The target is an antibiotic biosynthesis monooxygenase from Peptoniphilaceae, or possibly one domain of it. The site was a largely helical surface with many charged side chains, bordered by a few strand and loop residues. The binder was an antibody Fv.

Target sequence: MFLFNRKIFKEEDYKKALELIEELVKKSQAEKGCIVYKAFRDIDNKYGLCIYEEWDSKESLEAHQSTEHFKRIVPQISEIAYERSPLYRFEDLD

Starting Fv: VH: EVKLVESGGGLVKPGGSLKLSCAASGFTLSKHNMSWVRQTPEKRLEWVATIYYEGDSVYSLDSVKGRFTFFRDNARNTLYLQMSSLRSEDTAMYFCSRDEDKYSGDYWGQGTLVTVSS VL: DVLMTQTPLSLPVGLGDQASISCRSSQSVENDYGNTLLEWYLQKPGQSPKLLIYKASNRVSGVPDRFSGSGSGTDFTLKISRVEAEDLGVYYCFQIVTIRYTFGGGTKLEIK

Computed backbone of the complex, before any changes:
């Protein structure tokens, strides 16, 4: 199960967004069932950040949403995001 | 059996202080996020704060920031709310609650009454 | 902050009647994962609030199936298909999508 989202931040919030995402990535990578959890700079938008996720099951993704770090960090990121994409979900072609 | 018991409420004048306790039993407090919720005399419910078990992080109402301090004592399995600079609008029944898997419900104490009156 | 508006403020019903309670939010309460983080609570007289419905439509274990929640976006409804005496009290909607959670103003369900 593969997920992607993109958020754009105001200049004054960008440093805070980087700090929050760094902790979220580190703690999420340690979860059982997390295959990939990685953040990227948006090349075409100076204050854009993207998160790519891969989970081994729907159960592991649901458990991720119940973790302390998710409940503490994700709402903070959402509060300071100026723009945000939908959460895109994917499966393998084959 | 999960149980939460609030105490420490009372009558206090504006500008005064109170310390509320939430004693937890049937679970390890240090492994759960906890919340304070208050109910005004008009029966409105107002979330006051969430206290996360990692990193000592607290999110609270803007109106209580700088006046209310939230902390836990893991040795006593007790959550505390230190209130200062109390105002009449802080008059309420104060509940503590524990997050749970929502399928199984949530857990609340019985509340402790704080009255701020001159 | 997200403003939660409930209607009606008071709902008199006869036992066995259907009851319908409305909650409207000032902004969407859907998180990025497509979950609607809207809850319904019942507070009976002299008791603490008790969670009935989470994620807009899911009943907590042990809540009778006469309670149903529905809605999406900003408009939500709690229905009770056949009101019983134990259902009387004040119902609150509650959003947990933002870092500062907010309750609706409450709807008192009472015998007419």
């Amino acid at each position: 199960m593969f997920l992607f989202n993109r958020k754009i931040f105001k200049e004054e919030d960008y440093k805070k967004a980087l700090e929050l995402i760094e902790e979220l990535v580190k703690k999420s990578q340690a979860e059982k069932g997390c295959i990939v959890y990685k953040a990227f700079r948006d090349i075409d938008n100076k204050y854009g950040l993207c998160i790519y996720e891969e989970w081994d099951s729907k159960e592991s993704l649901e458990a991720h949403q119940s973790t302390e770090h998710f409940k503490r960090i994700v709402p903070q990121i959402s509060e300071i995001a100026y723009e945000r994409s939908p959460l895109y979900r994917f499966e393998d072609l084959d | 059996e999960v149980k939460l018991v609030e105490s420490g409420g009372g009558l206090v004048k504006p500008g005064g202080s109170l310390k509320l306790s939430c004693a937890a039993s049937g679970f390890t407090l240090s492994k759960h996020n906890m919340s304070w919720v208050r109910q005004t005399p008009e029966k409105r419910l107002e979330w006051v704060a969430t206290i996360y078990y990692e990193g000592d992080s607290v999110y609270s109402l803007d109106s209580v920031k700088g006046r209310f301090t939230f902390f836990r004592d893991n040795a006593r399995n007790t959550l505390y709310l230190q209130m200062s600079s109390l105002r009449s609008e802080d008059t309420a029944m104060y509940f503590c609650s524990r997050d749970e898997d929502k399928y199984s419900g949530d857990y609340w104490g019985q509340g402790t009454l704080v009255t701020v009156s001159s | 902050d997200v403003l939660m508006t409930q209607t009606p403020l008071s709902l008199p019903v006869g036992l066995g009647d259907q009851a319908s309670i409305s909650c409207r939010s000032s902004q969407s309460v859907e998180n990025d994962y497509g979950n609607t983080l809207l809850e319904w609570y019942l507070q009976k007289p002299g008791q603490s609030p008790k969670l009935l419905i989470y994620k807009a439509s899911n009943r907590v274990s042990g809540v009778p199936d006469r309670f149903s929640g529905s809605g999406s976006g900003t408009d939500f409804t709690l229905k009770i298909s056949r009101v019983e005496a134990e259902d009387l009290g004040v119902y609150y909607c509650f959003q947990i999508v933002t870092i500062r959670y907010t309750f609706g103003g409450g709807t008192k369900l009472e015998i007419k």

Residues are numbered sequentially along each chain, not by an antibody scheme. All structures were computed, and the effect of each edit was inferred from those predictions rather than measured. The starting design served as the current lead until a variant displaced it.

## Trial 1: heavy-chain Y59K

With heavy-chain Y59K, the Fv was predicted to bind more loosely than the current lead. In CDR-H2, the tyrosine had rested against target R72 and Q76 and hydrogen-bonded to Q76. Lysine kept no lasting contact, probably because a flexible, positive side chain was a poor substitute for a ring beside an arginine. The edit was dropped.

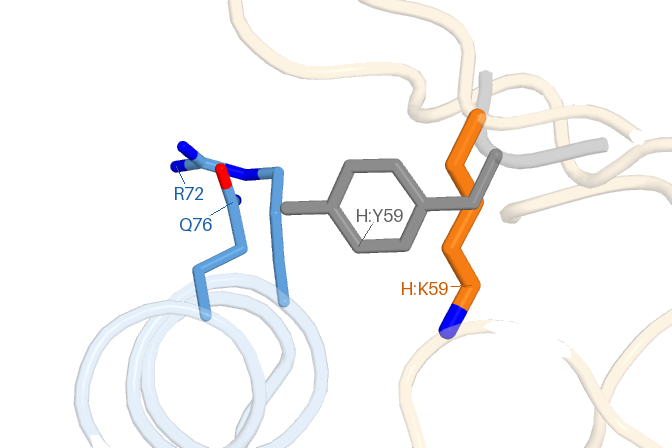
Heavy-chain Y59K with target R72 and Q76; in close-ups the old side chain is gray, the new one orange and the target's residues blue. In every panel, a dashed line is a polar contact in that particular model; the text goes by what most predictions agree on, which may be fewer bonds.

## Trial 2: light-chain I99R

Light-chain I99R severely impaired predicted binding and was dropped. This CDR-L3 isoleucine had sat against target Q76, whereas the arginine variant could not be placed reliably on the target. A long, charged side chain may not have fitted where a compact hydrophobic one did.

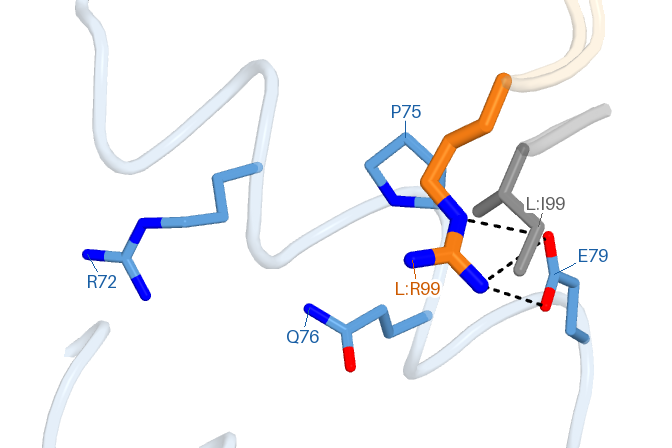
Light-chain I99R with target R72, P75, Q76 and E79.

## Trial 3: light-chain Y33H

For the light-chain Y33H variant, predicted affinity fell steeply. The CDR-L1 tyrosine had nestled among target L3, L61, Q65, F70 and L87 and hydrogen-bonded to E53. With histidine, no dependable binding mode emerged. The smaller, more polar ring presumably could neither fill this mostly hydrophobic pocket nor reach E53. Tyrosine stayed.

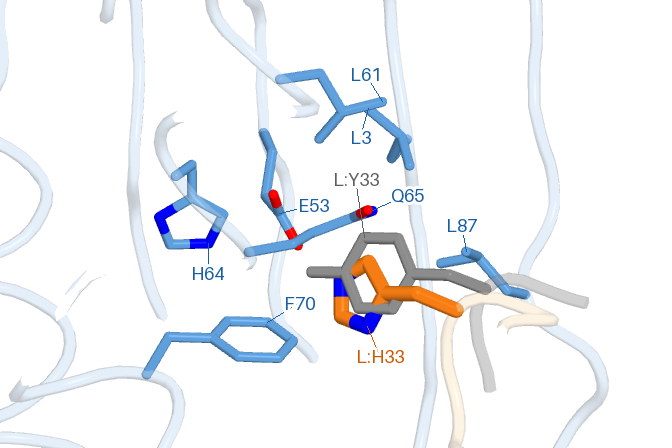
Light-chain Y33H with target L3, E53, L61, H64, Q65, F70 and L87.

## Trial 4: heavy-chain Y52T

Once heavy-chain Y52T was introduced, the modelled interaction weakened. The CDR-H2 tyrosine had lain against target E68 and R72, and with threonine the position of the Fv became uncertain. Threonine was probably too short to cover those long side chains. The edit was discarded.

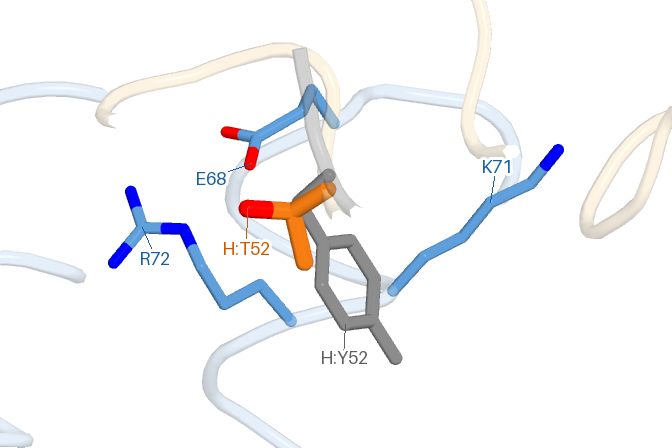
Heavy-chain Y52T, laid onto the earlier design's pose, with target E68, K71 and R72.

## Trial 5: light-chain E30L

The light-chain E30L variant showed essentially unchanged predicted binding. Neither glutamate nor leucine engaged the target from this CDR-L1 position, which likely explains why the loss of charge mattered little. The current lead stood.

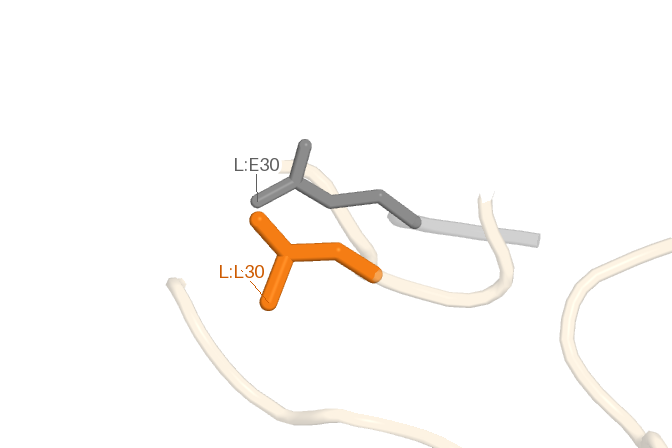
Light-chain E30L, with no target residue near enough to draw.

## Trial 6: heavy-chain G55D

With heavy-chain G55D, the Fv was predicted to bind more tightly. Glycine had offered no stable contact from this CDR-H2 position, while aspartate lay against target R72 and formed a salt bridge with it. Heavy-chain E54 also gained a backbone hydrogen bond to target E68, and light-chain I99 now met R72. These gains apparently outweighed placing another negative charge near target E23 and E68. The variant became the current lead.

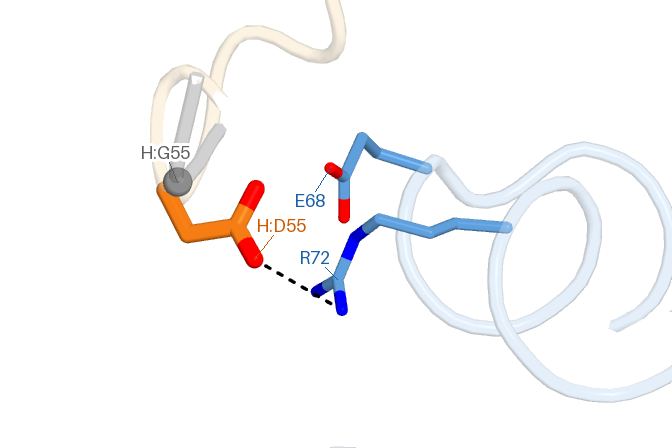
Heavy-chain G55D with target E68 and R72.

## Trial 7: heavy-chain N33I

Heavy-chain N33I improved predicted binding and was carried forward. The CDR-H1 asparagine had only grazed target E68 and K71, but isoleucine settled against both. Glutamate and lysine have nonpolar stems beneath their charged tips, which can suit a hydrophobic neighbour. Nearby, heavy-chain Y53 gained a backbone hydrogen bond to target E68, and heavy-chain E54 closed against target H69.

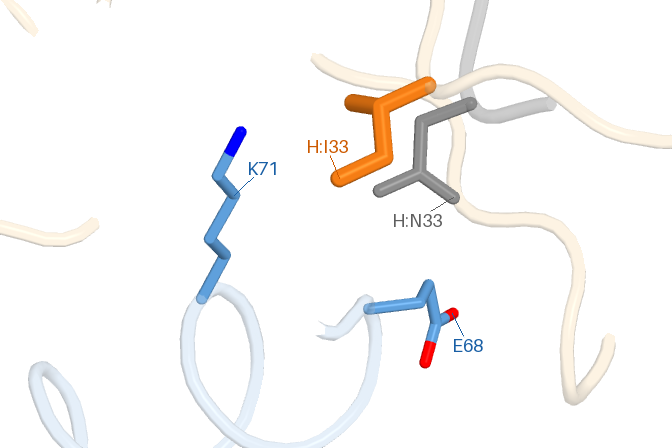
Heavy-chain N33I with target E68 and K71.

## Trial 8: heavy-chain D55G

For the heavy-chain D55G variant, predicted affinity fell. Restoring glycine removed the salt bridge to target R72, along with the contacts of heavy-chain E54 with target H69 and of light-chain I99 with R72. New contacts from heavy-chain Y52 to target K71 and a salt bridge from light-chain K55 to target E62 evidently did not compensate. Aspartate was retained, having helped both before and after heavy-chain N33I.

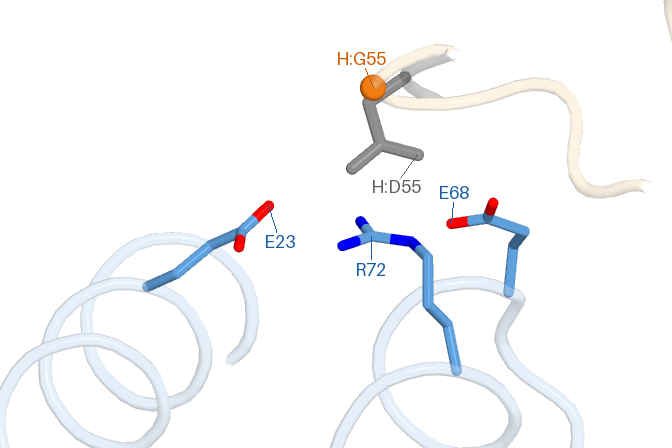
Heavy-chain D55G with target E23, E68 and R72.

## Trial 9: heavy-chain D99G

Once heavy-chain D99G was introduced, the modelled interaction persisted at about the same strength. Neither residue held a contact with the target from this CDR-H3 position. Heavy-chain E54 lost its fit against target H69 and heavy-chain D101 its backbone hydrogen bond to target K71, without evident cost. The edit was not adopted.

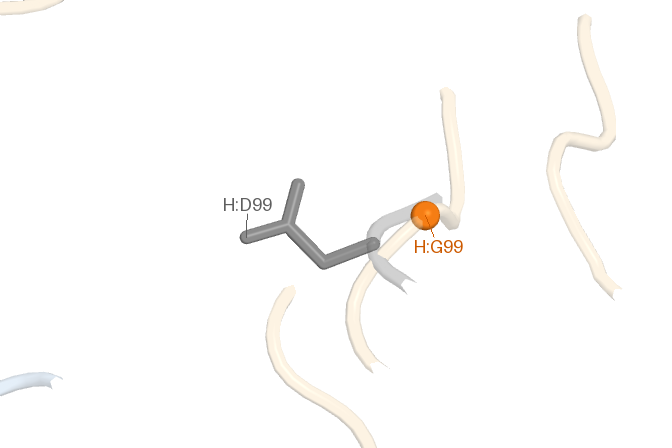
Heavy-chain D99G, with no target residue within drawing range.

## Trial 10: heavy-chain Y52F + heavy-chain D55A + light-chain V97I

The heavy-chain Y52F + heavy-chain D55A + light-chain V97I variant showed little change in predicted binding. Phenylalanine kept the contacts with target E68 and R72 and added K71, suggesting that the ring mattered more than the hydroxyl. Alanine gave up the R72 salt bridge but also removed a charge near target E23 and E68. Light-chain I97 only brushed target P75, as valine had, and heavy-chain E54 no longer rested against target H69. Gains and losses may have cancelled, though the edits were not tested separately. None was kept.

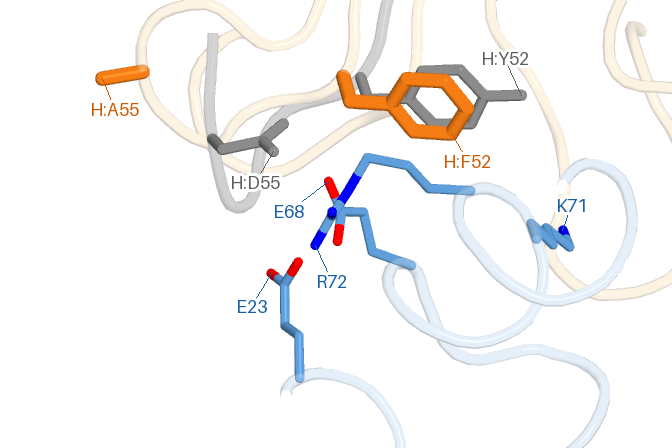
Heavy-chain Y52F + D55A with target E23, E68, K71 and R72.

## Trial 11: heavy-chain Y59W + heavy-chain D101K + light-chain Y101H

With heavy-chain Y59W + heavy-chain D101K + light-chain Y101H, the Fv was predicted to bind more tightly. Tryptophan stayed against target Q76 but lost tyrosine's hydrogen bond. In CDR-H3, lysine kept the backbone hydrogen bonds to target S66 and K71, without aspartate's close fit against S66. Light-chain position 101 had no stable target contact before or after. These contacts did not explain the gain, and no single edit could be credited. All three entered the current lead.

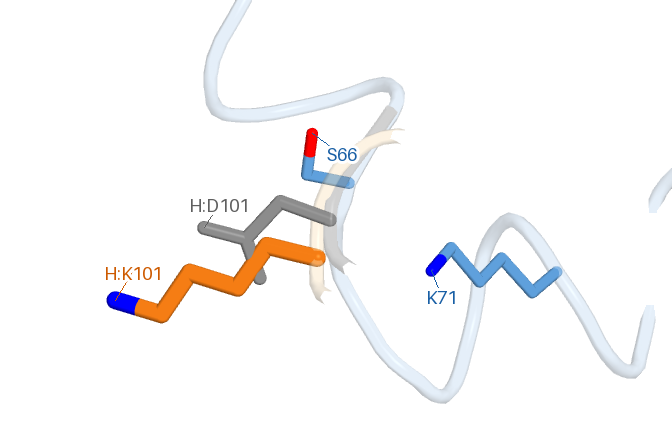
Heavy-chain D101K with target S66 and K71.

## Trial 12: heavy-chain E54T + D55E + Y103D

Heavy-chain E54T + D55E + Y103D impaired predicted binding. T54 hydrogen-bonded to target E68 and met R72, but lost the K27 salt bridge and the H69 contacts. E55 remained near the negative charge of target E23 without pairing with R72, and D103 lost tyrosine's faint touch on target K71. The backbone hydrogen bonds from heavy-chain E100 and K101 to K71 also disappeared. The lost salt bridges were a plausible cause, though no edit was isolated. The set was dropped.

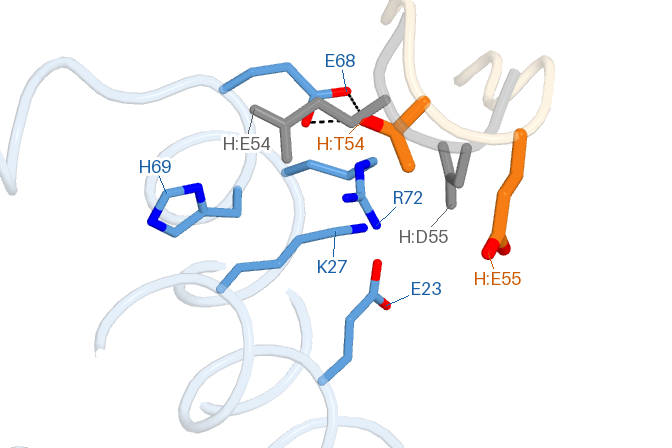
Heavy-chain E54T + D55E with target E23, K27, E68, H69 and R72.

## Trial 13: light-chain D32S

For the light-chain D32S variant, predicted affinity fell sharply. The CDR-L1 aspartate had formed salt bridges with target K7 and R84, and with serine the complex could not be modelled convincingly. A neutral hydroxyl presumably could not replace a carboxylate between those positive charges. Aspartate stayed.

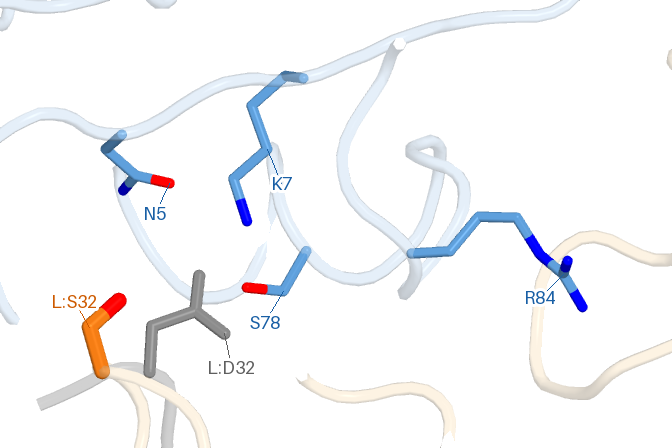
Light-chain D32S with target N5, K7, S78 and R84.

## Trial 14: light-chain Y33K

Once light-chain Y33K was introduced, the modelled interaction weakened greatly. Tyrosine had bonded to target E53 while lying against L61, Q65, F70 and L87; the lysine variant found no trustworthy placement. Although lysine could in principle pair with E53, its thin, charged side chain was probably ill-suited to the hydrophobic walls. The edit was discarded.

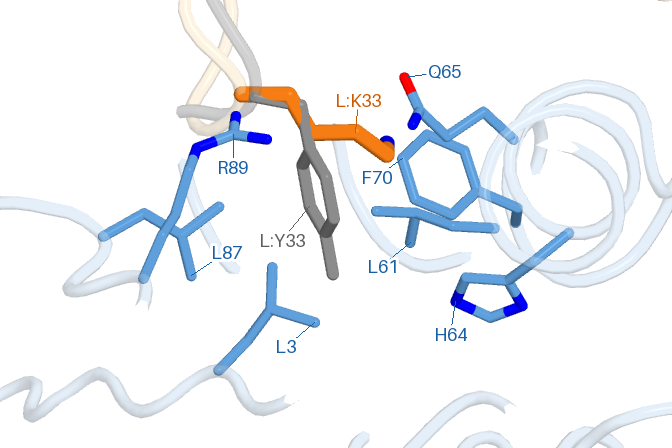
Light-chain Y33K, laid onto the earlier design's pose, with target L3, L61, H64, Q65, F70, L87 and R89.

## Trial 15: light-chain K55N

The light-chain K55N variant showed about the same predicted binding. This CDR-L2 lysine had reached target E62 in trial 8, but it had no persistent partner in the current lead, and asparagine found none either. The edit was not adopted.

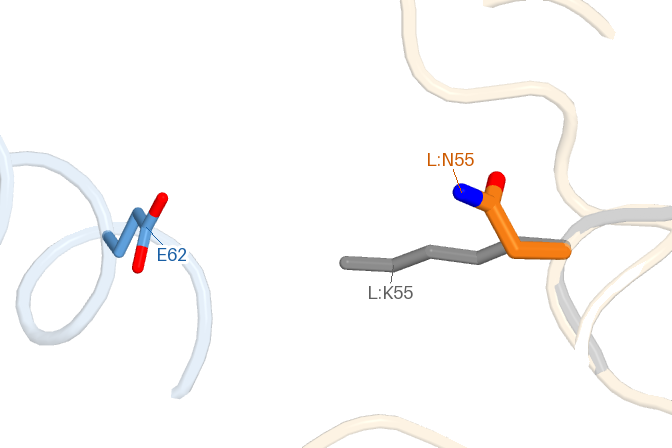
Light-chain K55N with target E62.

## Trial 16: heavy-chain E100Q

With heavy-chain E100Q, the Fv was predicted to bind much like the current lead. Both residues made a backbone hydrogen bond from CDR-H3 to target K71, so the side-chain charge appeared dispensable. Glutamate was left in place.

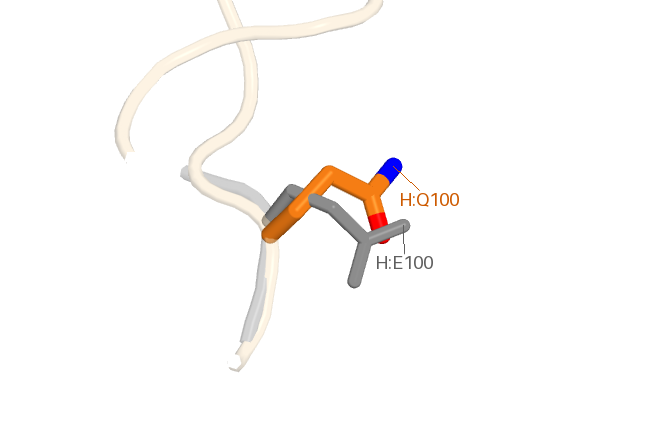
Heavy-chain E100Q, with no target residue close enough to show.

## Trial 17: heavy-chain K101D

Heavy-chain K101D did not appreciably move predicted binding, and lysine stayed. The backbone hydrogen bonds to target S66 and K71 survived the charge reversal. Because this undid one edit from trial 11, that gain more likely came from heavy-chain Y59W, light-chain Y101H or both.

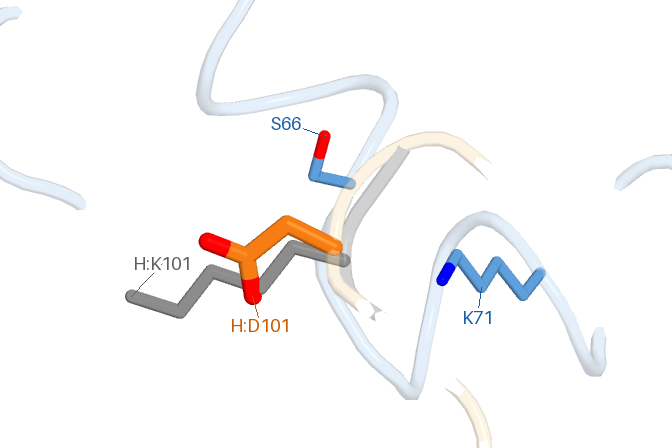
Heavy-chain K101D with target S66 and K71.

## Trial 18: light-chain Y33R

For the light-chain Y33R variant, predicted affinity dropped steeply. Arginine lost tyrosine's contacts with target E53, L61, Q65, F70 and L87 and only skimmed N5 and V74. The Fv shifted, costing heavy-chain Y53 and E54 their backbone hydrogen bonds to target E68, and E54 its salt bridge to K27. Together with the histidine and lysine results, this suggested that tyrosine's fit in the pocket anchored the whole Fv. The edit was dropped.

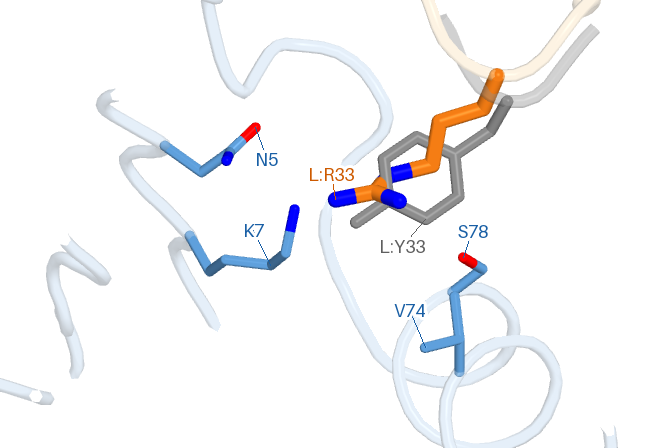
Light-chain Y33R, with the old binder laid onto the new pose, and target N5, K7, V74 and S78.

## Final design

The best design overall came from trial 11 and carried heavy-chain N33I + G55D + Y59W + D101K and light-chain Y101H. Its interface was modelled with confidence, and it was predicted to bind far better than the starting Fv.

Final Fv: VH: EVKLVESGGGLVKPGGSLKLSCAASGFTLSKHIMSWVRQTPEKRLEWVATIYYEDDSVWSLDSVKGRFTFFRDNARNTLYLQMSSLRSEDTAMYFCSRDEKKYSGDYWGQGTLVTVSS VL: DVLMTQTPLSLPVGLGDQASISCRSSQSVENDYGNTLLEWYLQKPGQSPKLLIYKASNRVSGVPDRFSGSGSGTDFTLKISRVEAEDLGVYYCFQIVTIRHTFGGGTKLEIK

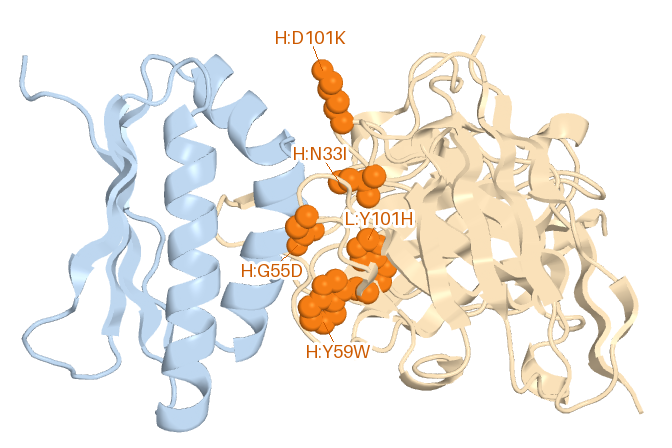
The whole final complex, with the target pale blue, the binder pale orange and side chains that differ from the start as orange spheres.

## What the target wants

The predictions favored a light-chain anchor of Y33, bonded to target E53 in the pocket lined by L61, Q65, F70 and L87, and negatively charged D32, paired with target K7 and R84. They also favored keeping hydrophobic light-chain I99 against target R72, P75 and Q76. Light-chain N35 bonded to target Q65 and light-chain R100 paired with target E79, but neither was varied.

On the heavy chain, the predictions favored isoleucine at 33 against target E68 and K71, an aromatic ring at 52 against E68 and R72, and another at 59 against Q76. Aspartate at 55, paired with R72, was preferred to glycine, although alanine was tolerated alongside other edits. Heavy-chain E54 paired with target K27 and seemed worth keeping, but was never changed alone. Heavy-chain 100 and 101 bonded through the backbone and accepted changes of charge, while edits at heavy-chain 99 and light-chain 30 and 55 made little difference.

The changes to avoid, on these predictions, were histidine or a positive side chain at light-chain 33, loss of the charge at light-chain 32, arginine at light-chain 99, and a short or charged residue in place of the rings at heavy-chain 52 and 59.